The target is a SAM-dependent methyltransferase from Alphaproteobacteria, or possibly one domain of it. The binding site combines a helical stretch and its adjoining loop with a patch of beta strands.

Target sequence: MADPASFWNERYQREDYLFGTEANDFIRAVTPVAAPGMRAFAPADGEGRNGVHLARLGYEVSSIDASNLAVDKAFALAESAGVTLNARAGDMLEEDWPENHYDLVVVCFMHFMPDDHDVFMGKIRQCLKPGGLLVMENYTVDQIPLTSGGPKKPEMLLTPDRVRADLAAYDIAFMQEIRRHLTEGPRHQGIAATIQVIARKKAQTSVETDGKTGP

Starting design, a 91-residue minibinder: MKIEEFLKKKGMSKEELAEAAADYFAERAEDPKKAQEKFQKLIEKLSEEEKQLFFKYLLKFLQAAEEARQEGKEYNYKKSVKKIIKEVEEE

Modelled complex:
């Protein structure tokens, strides 16, 4: 299978939701209720479980996924929940995202090879407003021997040091490595090794280096 | 209340969870890595219901501290516990 859309369309060809219909437990617990006009972005949101949660919190929510089948299921989930989700199929590494546009970005178990990861993290930084919030949970390298999901290549997985480097332009308010039981749909069940992050994008001054990580 | 006292307890009240969240931020200001390591042990012992409530408090503190920063004010996490509990209950 040569491309992400074909790979994921094959997995999403099922009646049930591959990752369930409830938001990731960490994202659900920590994302704030929106003030009027706040925008959220959920890249790689798949079948919409996190995007729908954010919409219920009052955000104007955009999402993107490589799989058009996943996007169709995300619309169905949003309709059943009585909310609007601006989901679309697309190649998130190739598209331009609006600059300084979102108050919140959530990332859930989205992994790339290192060069693509750098592009992805750069696009997230670009699209967040100064003071905007990034909330994410991703697998760490300790996931390799576990069977609850995730890529098998260590270079696609995270460490605390990699996260600190990725988030040099942020104040990292919370970061935790954890082993926890996943109950997030058929594919996300069992003990997983993850890293959970809440970070705020710093206000940028043009000549200052923010190479120091957050507190 | 010190994190070590929380680690000895079984079950935590909403007041204790909010106090733990405030302590996390106060300790983070002094030594972020040490604070993260200590509070990782606490989080691992919490029930799922307790974790969700803890994170609701943590997020409220984070938002309040950011609002204070934008106004040029310092934020006192420990003195704000009762206000934060009330705000979460009103959601």
């Amino acid at each position: 299978m040569a491309d992400p859309a074909s790979f994921w369309n094959e997995r999403y060809q099922r009646e049930d939701y591959l990752f369930g219909t409830e938001a990731n437990d960490f994202i659900r617990a920590v994302t704030p209720v929106a003030a009027p006009g706040m925008r959220a972005f959920a890249p790689a949101d798949g079948e919409g479980r996190n995007g729908v949660h954010l919409a219920r919190l009052g955000y104007e929510v955009s999402s993107i996924d490589a799989s058009n089948l996943a996007v169709d299921k995300a619309f169905a989930l949003a309709e059943s929940a009585g909310v609007t989700l601006n989901a679309r199929a697309g190649d998130m590494l190739e598209e331009d995202w609006p600059e300084n546009h979102y108050d919140l970005v959530v990332v859930c178990f989205m992994h790339f090879m290192p060069d693509d990861h750098d592009v992805f993290m750069g696009k997230i930084r670009q699209c967040l407003k100064p003071g905007g919030l990034l909330v994410m949970e991703n697998y760490t390298v300790d996931q390799i021997p576990l069977t609850s999901g995730g890529p098998k290549k260590p270079e696609m997985l995270l460490t605390p040091d990699r996260v600190r480097a990725d988030l040099a332009a942020y104040d990292i308010a919370f970061m935790q490595e954890i082993r926890r039981h996943l109950t997030e749909g058929p594919r996300h069940q069992g003990i997983a090794a993850t890293i959970q992050v809440i970070a705020r994008k710093k206000a940028q001054t043009s000549v200052e280096t923010d190479g120091k990580t957050g507190p | 209340m010190k994190i070590e006292e929380f680690l000895k307890k079984k079950g935590m009240s909403k007041e204790e969870l909010a106090e733990a969240a405030a302590d996390y931020f106060a300790e983070r200001a002094e030594d972020p890595k040490k604070a993260q390591e200590k509070f990782q042990k606490l989080i691992e012992k919490l029930s799922e219901e307790e974790k969700q409530l803890f994170f609701k408090y943590l997020l409220k503190f984070l938002q309040a501290a950011e609002e204070a920063r934008q106004e040029g004010k310092e934020y006192n996490y420990k003195k704000s516990v009762k206000k934060i509990i009330k705000e979460v209950e009103e959601e």

All structures and binding effects described here are computed, and none is measured. At each step, mutations are made in the reference, the best design so far, and the variant is compared with it.

On the target, Phe26, Ala29 and Val30 are helical, Pro32 and Val33 lie in a loop, and the strands supply Leu133, Asp171 to Gln176, Ile198 and Arg200. In the starting binder, Tyr24 and Arg28 of helix 2 hydrogen-bond to the target backbone at Ala173 and Ile172. Helix 3 meets target Gln176 through Gln40 and Ile43. Helix 4 presents Phe55, Leu58, Leu59 and Leu62 to a largely nonpolar surface, and its Glu66 forms a salt bridge with target Arg200.

In step 1, p.Phe39Met scores above the starting design. Phe39, in binder helix 3, makes no consistent target contact, whereas Met39 rests against target Phe174. The flexible, nonpolar chain probably settles against that ring more easily than a rigid aromatic can. A hydrogen bond from the backbone of binder Leu62 to target Arg200 is lost, but the variant becomes the reference.

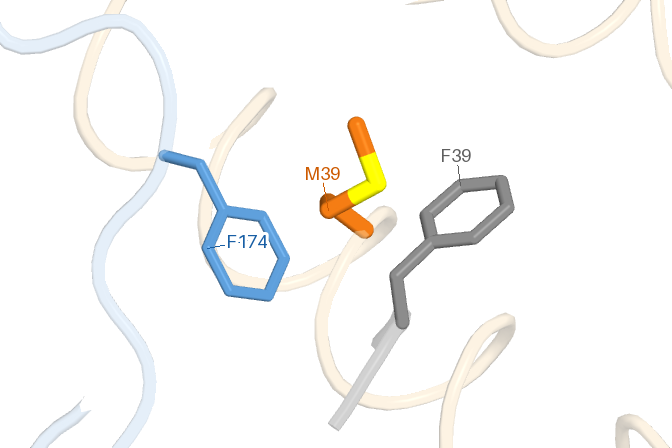
Close-up of p.Phe39Met beside target Phe174, with the old side chain in gray, the new one in orange and target residues in blue. The close-ups each come from a single predicted structure, whose polar contacts are dashed; only those that persist from model to model count as bonds in the text.

Step 2, p.Glu48Arg + p.Leu58Phe, gives a better predicted binder, and both helix 4 mutations are kept. Glu48 has no stable partner on the target; Arg48 forms a salt bridge with target Asp25, although it also lies near the like-charged target Arg28. Leu58 only grazes target Ile198 in the reference, while Phe58 lies against Ala173, Phe174 and Ile198, plausibly filling this nonpolar patch more completely. Binder Tyr24 and Gln36 lose their packing against target Ala173 and Met175, respectively. The gain cannot be assigned to either mutation alone.

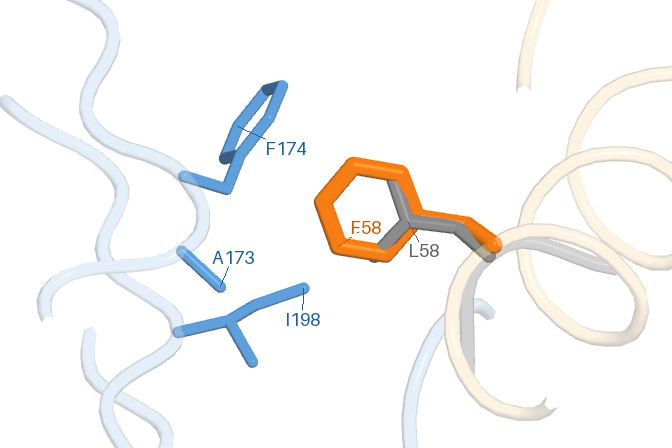
Close-up of p.Leu58Phe with target Ala173, Phe174 and Ile198.

In step 3, p.Phe58His scores far below the reference. Phe58 covers target Ala173, Phe174 and Ile198, but the histidine variant cannot be placed on the target with confidence. A smaller, polar ring is likely a poor match for these side chains, which offer its nitrogens no hydrogen-bond partner. Phe58 stays.

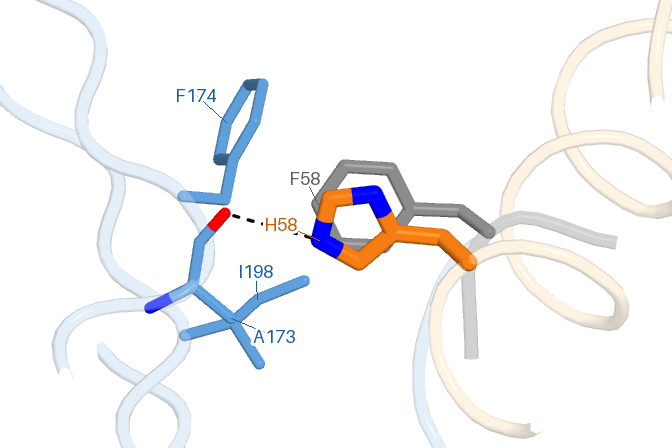
Close-up of p.Phe58His with target Ala173, Phe174 and Ile198.

The pair p.Gln40Leu + p.Leu59Met, in step 4, scores above the reference. In helix 3, Leu40 keeps the contact that Gln40 has with target Gln176 and also reaches Phe174. In helix 4, Met59 touches target Leu133 and Ile198 on the strands, where Leu59 touches Val30 and Pro32. Binder Glu91, at the chain's end, also gains contact with target Val33. Fuller nonpolar coverage of the strands may explain the result, though the mutations are not tested separately. This variant is the new reference.

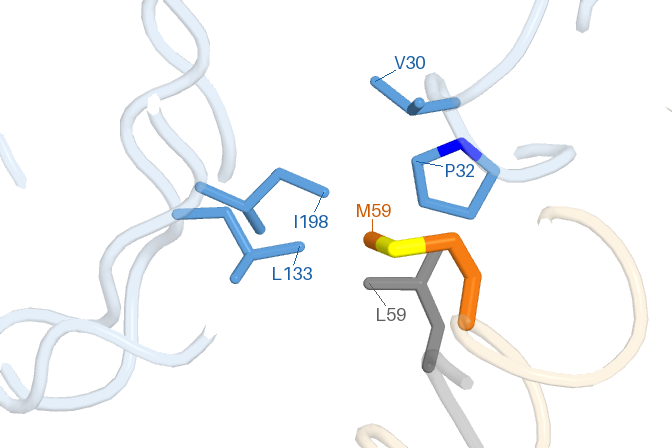
Close-up of p.Leu59Met with target Val30, Pro32, Leu133 and Ile198.

Step 5 introduces p.Phe58Trp, a much poorer predicted binder. No reliable binding arrangement emerges to replace the fit of Phe58 against target Ala173, Phe174 and Ile198. Tryptophan is aromatic and largely nonpolar, so its double ring may simply be too large for the space. The mutation is discarded.

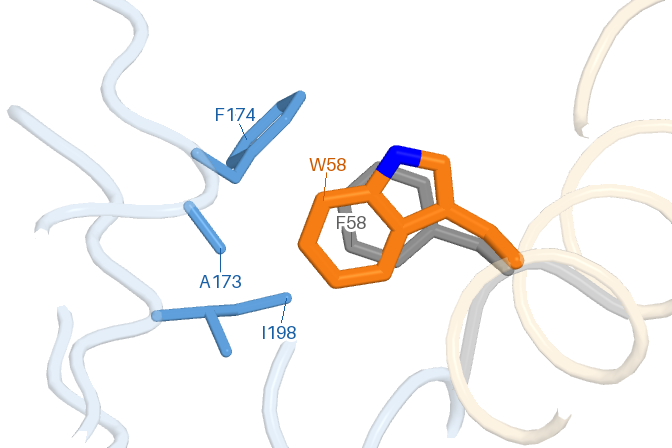
Close-up of p.Phe58Trp with target Ala173, Phe174 and Ile198, the variant overlaid on the reference pose.

With p.Arg28Leu + p.Leu62Ala, step 6 scores well below the reference. Binder Arg28 forms a salt bridge with target Asp171 and a hydrogen bond to the Ile172 backbone, and a leucine side chain can make neither. Alanine also removes most of the side chain with which binder Leu62 covers target Ala173. The variant has no dependable placement, and either loss could be responsible. Neither mutation is kept.

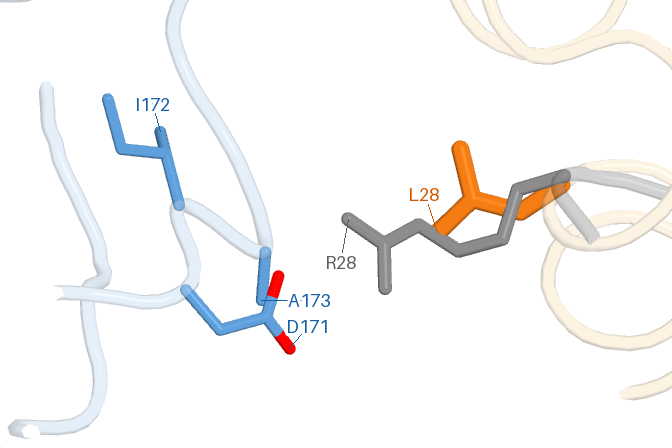
Close-up of p.Arg28Leu with target Asp171, Ile172 and Ala173, the variant overlaid on the reference pose.

Step 7, p.Phe55Glu + p.Glu66Phe, yields a far poorer predicted binder and is dropped. Phe55 in helix 4 sits against target Val30, Phe174 and Ile198, whereas Glu55 holds no lasting contact. The binder adopts a different pose, in which Phe66 meets target Asp25, Phe26, Ile178 and Arg180, away from the Arg200 that Glu66 touches. Burying a carboxylate in a nonpolar patch is costly and may drive the rearrangement, although the new aromatic could also contribute.

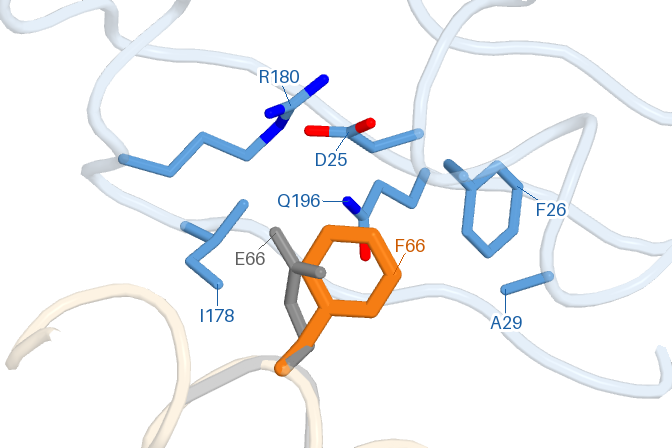
Close-up of p.Glu66Phe with target Asp25, Phe26, Ala29, Ile178, Arg180 and Gln196, the reference binder overlaid on the new pose.

In step 8, the reversion p.Met39Phe scores far below the reference. Phe39 now touches target Phe174, as Met39 does, but the pose shifts and binder Leu40 and Ile43 both lose that ring. The rigid side chain appears to reach Phe174 at its neighbors' expense. Methionine is retained, in agreement with step 1.

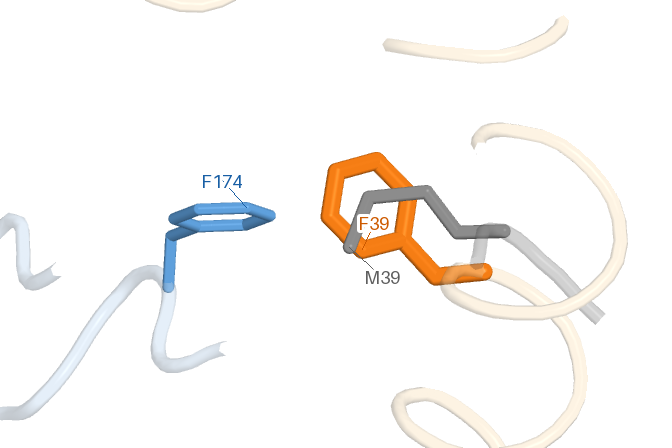
Close-up of p.Met39Phe with target Phe174.

Step 9 combines p.Arg28Tyr + p.Phe55Met and scores much below the reference. Tyr28 preserves the hydrogen bond to the target Ile172 backbone but, being uncharged, loses the salt bridge with Asp171. Met55 keeps target Phe174 and gives up Val30 and Ile198. The pose shifts, breaking the bond from binder Gln36 to the target Met175 backbone and separating binder Leu40 from Phe174 and Glu91 from Val33. Partial substitutes at both positions seem insufficient to hold the binder in place, and the pair is set aside.

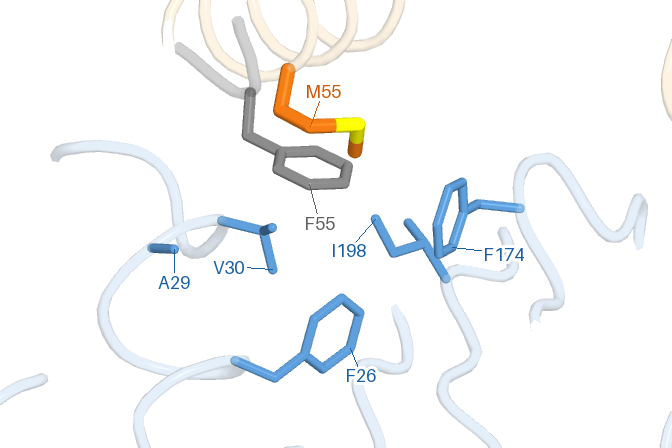
Close-up of p.Phe55Met with target Phe26, Ala29, Val30, Phe174 and Ile198.

In step 10, p.Met39Trp + p.Glu66Tyr makes a considerably poorer predicted binder. The reference has Met39 on target Phe174 and Glu66 against target Arg200, while the variant's position is uncertain. Tryptophan may crowd position 39, as phenylalanine seems to, and tyrosine removes a negative charge near the arginine. Their effects cannot be separated, and the reference is unchanged.

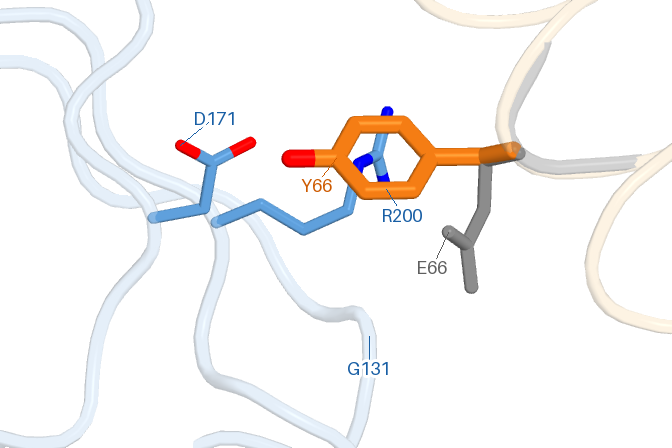
Close-up of p.Glu66Tyr with target Gly131, Asp171 and Arg200, the variant overlaid on the reference pose.

The step 11 variant, p.Arg28Phe + p.Gln36Phe, scores far below the reference. Binder Arg28 bonds to target Asp171 and the Ile172 backbone, and Gln36, in helix 3, bonds to the Met175 backbone. Phenylalanine side chains cannot supply these polar interactions, which may be why no convincing complex is modelled. Both original residues stay.

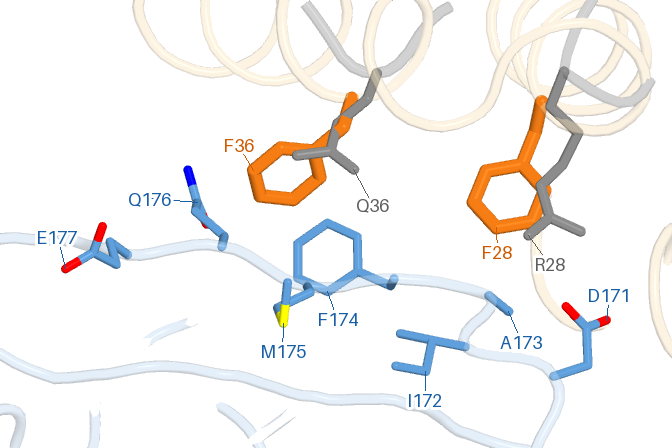
Close-up of p.Arg28Phe + p.Gln36Phe with target Asp171 through Glu177, the variant overlaid on the reference pose.

Step 12 tests p.Gln36Phe alone, and it too is a much poorer predicted binder. The hydrogen bond from Gln36 to the target Met175 backbone is no longer possible, and the placement is again unreliable. This mutation is thus sufficient for a large drop, perhaps because it sets a bulky ring against polar backbone atoms. It is not kept, and it leaves the effect of Phe28 in step 11 unresolved.

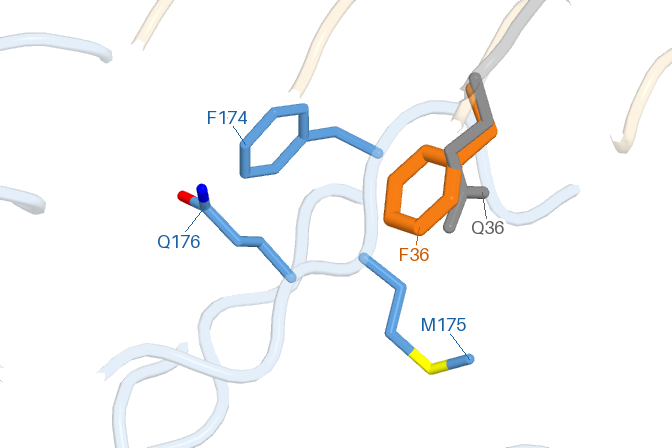
Close-up of p.Gln36Phe with target Phe174, Met175 and Gln176, the variant overlaid on the reference pose.

In step 13, p.Leu62Arg scores well below the reference. Leu62 makes a nonpolar contact with target Ala173, and with arginine the binder finds no well-defined position. A long, charged side chain probably suits this surface poorly and may be repelled by nearby target Arg200. Leucine remains.

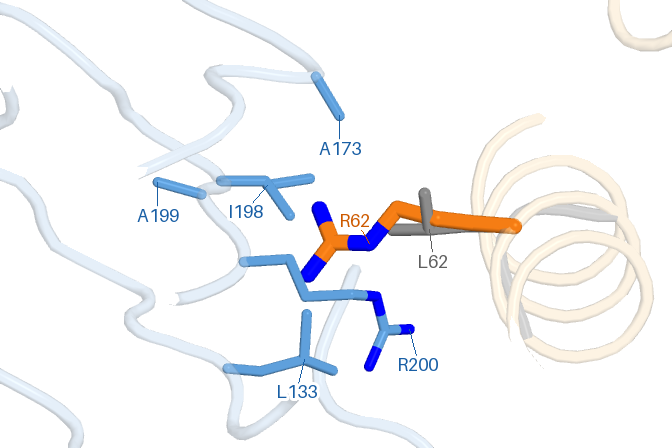
Close-up of p.Leu62Arg with target Leu133, Ala173, Ile198, Ala199 and Arg200, the variant overlaid on the reference pose.

Step 14, p.Arg28Pro, gives a far poorer predicted binder and is discarded. Pro28 makes no persistent target contact, so both the Asp171 salt bridge and the Ile172 backbone bond disappear. This supports a role for the arginine, although proline may also distort binder helix 2.

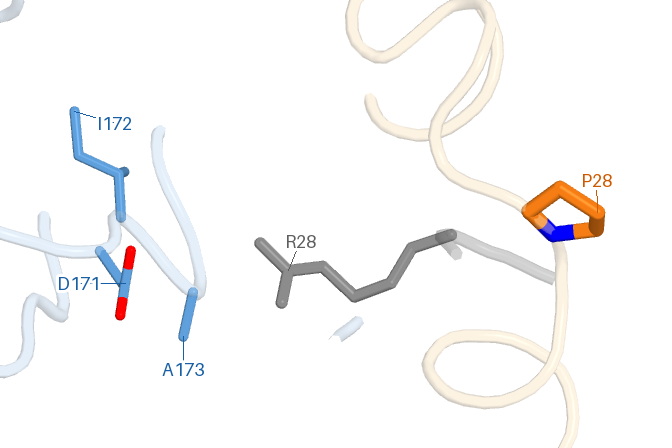
Close-up of p.Arg28Pro with target Asp171, Ile172 and Ala173.

The mutation p.Phe58Tyr, in step 15, scores far below the reference. It only adds a hydroxyl to the ring that covers target Ala173, Phe174 and Ile198, yet the complex is no longer modelled with confidence. Together with the histidine and tryptophan results, this suggests a snug space that accepts neither polar groups nor extra bulk. Phe58 is retained.

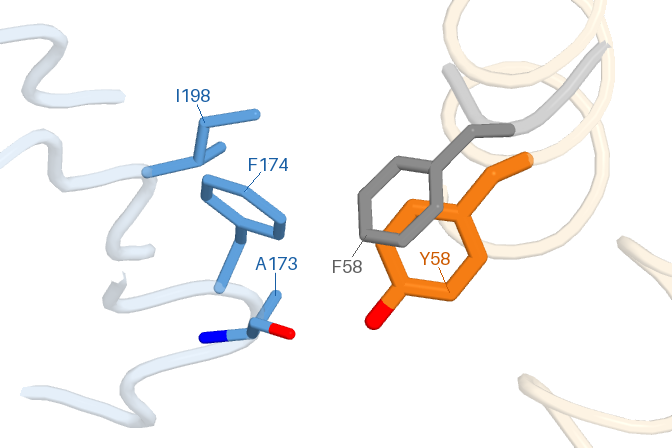
Close-up of p.Phe58Tyr with target Ala173, Phe174 and Ile198, the variant overlaid on the reference pose.

In step 16, p.Leu62Lys is a much poorer predicted binder and is not adopted. The contact between Leu62 and target Ala173 gives way to an uncertain placement. Lysine is slimmer than arginine but fares similarly, which points to their shared positive charge, or the loss of leucine's nonpolar shape, as the cause.

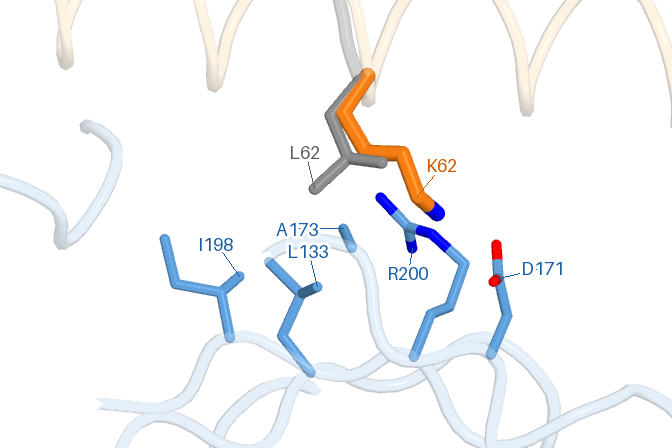
Close-up of p.Leu62Lys with target Leu133, Asp171, Ala173, Ile198 and Arg200, the variant overlaid on the reference pose.

Step 17, p.Arg28Phe + p.Phe55Ser, scores far below the reference. Phe28 cannot reproduce the arginine's bonds to target Asp171 and Ile172, and small, polar Ser55 is unlikely to span target Val30, Phe174 and Ile198 as Phe55 does. No trustworthy pose results, so the contacts cannot show which loss matters more. The reference stands.

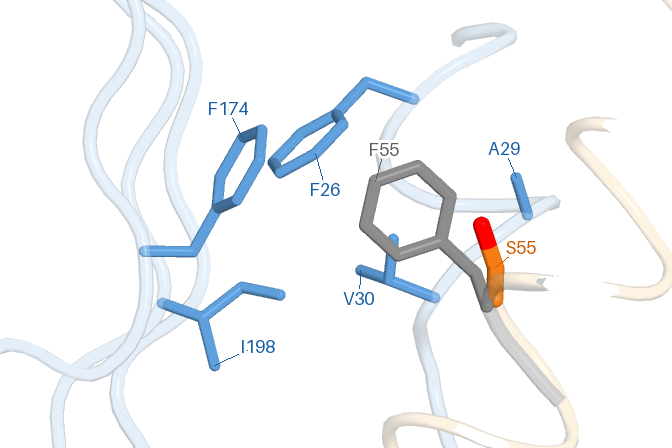
Close-up of p.Phe55Ser with target Phe26, Ala29, Val30, Phe174 and Ile198, the variant overlaid on the reference pose.

In step 18, p.Met39Phe + p.Leu62Val produces a far poorer predicted binder, which is not kept. The reference contacts of Met39 with target Phe174 and Leu62 with target Ala173 cannot be followed, because the variant's placement is unresolved. Valine is shorter than leucine and less suited to a helix, but Phe39 alone causes a large drop in step 8, so little can be concluded about Val62.

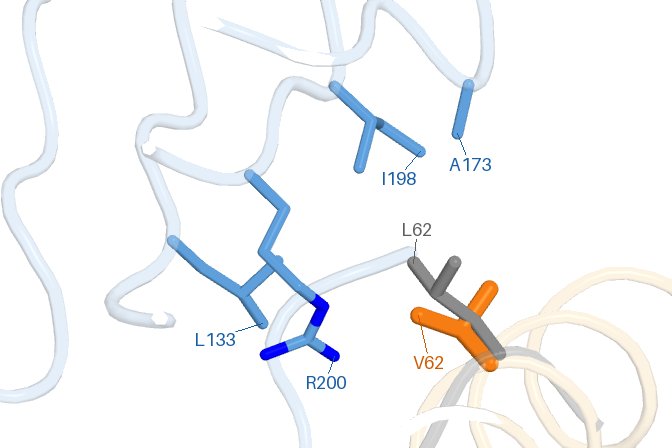
Close-up of p.Leu62Val with target Leu133, Ala173, Ile198 and Arg200, the variant overlaid on the reference pose.

The best design overall is the step 4 variant, p.Phe39Met + p.Gln40Leu + p.Glu48Arg + p.Leu58Phe + p.Leu59Met. It scores far above the starting design, and its interface is predicted with confidence.

Final sequence: MKIEEFLKKKGMSKEELAEAAADYFAERAEDPKKAQEKMLKLIEKLSREEKQLFFKYFMKFLQAAEEARQEGKEYNYKKSVKKIIKEVEEE

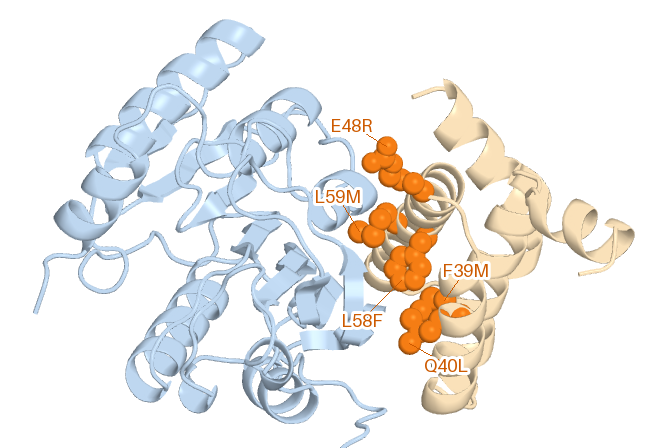
The whole final complex, with the target in pale blue, the binder in pale orange and side chains that differ from the start as orange spheres.

The predictions favor close nonpolar coverage of target Phe174 and its surroundings. Binder Met39, Leu40 and Ile43 meet that ring from helix 3, and Phe55 and Phe58 meet it from helix 4. Both phenylalanines also touch target Ile198, while Met59 bridges Ile198 and Leu133, and Leu62 covers Ala173. Single mutations support flexible methionine over phenylalanine at 39, phenylalanine over other aromatics at 58, and leucine over positively charged residues at 62. The evidence for Leu40, Phe55 and Met59 comes only from paired mutations, as does that for Arg48, which has no steady contact in the final model.

Around this core, the predictions favor polar side chains that bond to the target's strand backbone: binder Tyr24 to Ala173, Gln36 to Met175, and Arg28 to Ile172, with a salt bridge to Asp171. Binder Gln63 hydrogen-bonds to target Arg200, and Glu66 lies against it. The changes to avoid, by these models, are replacing Arg28 or Gln36 with nonpolar residues, putting charged or polar groups into the nonpolar patch, and adding bulk where methionine or phenylalanine already fits.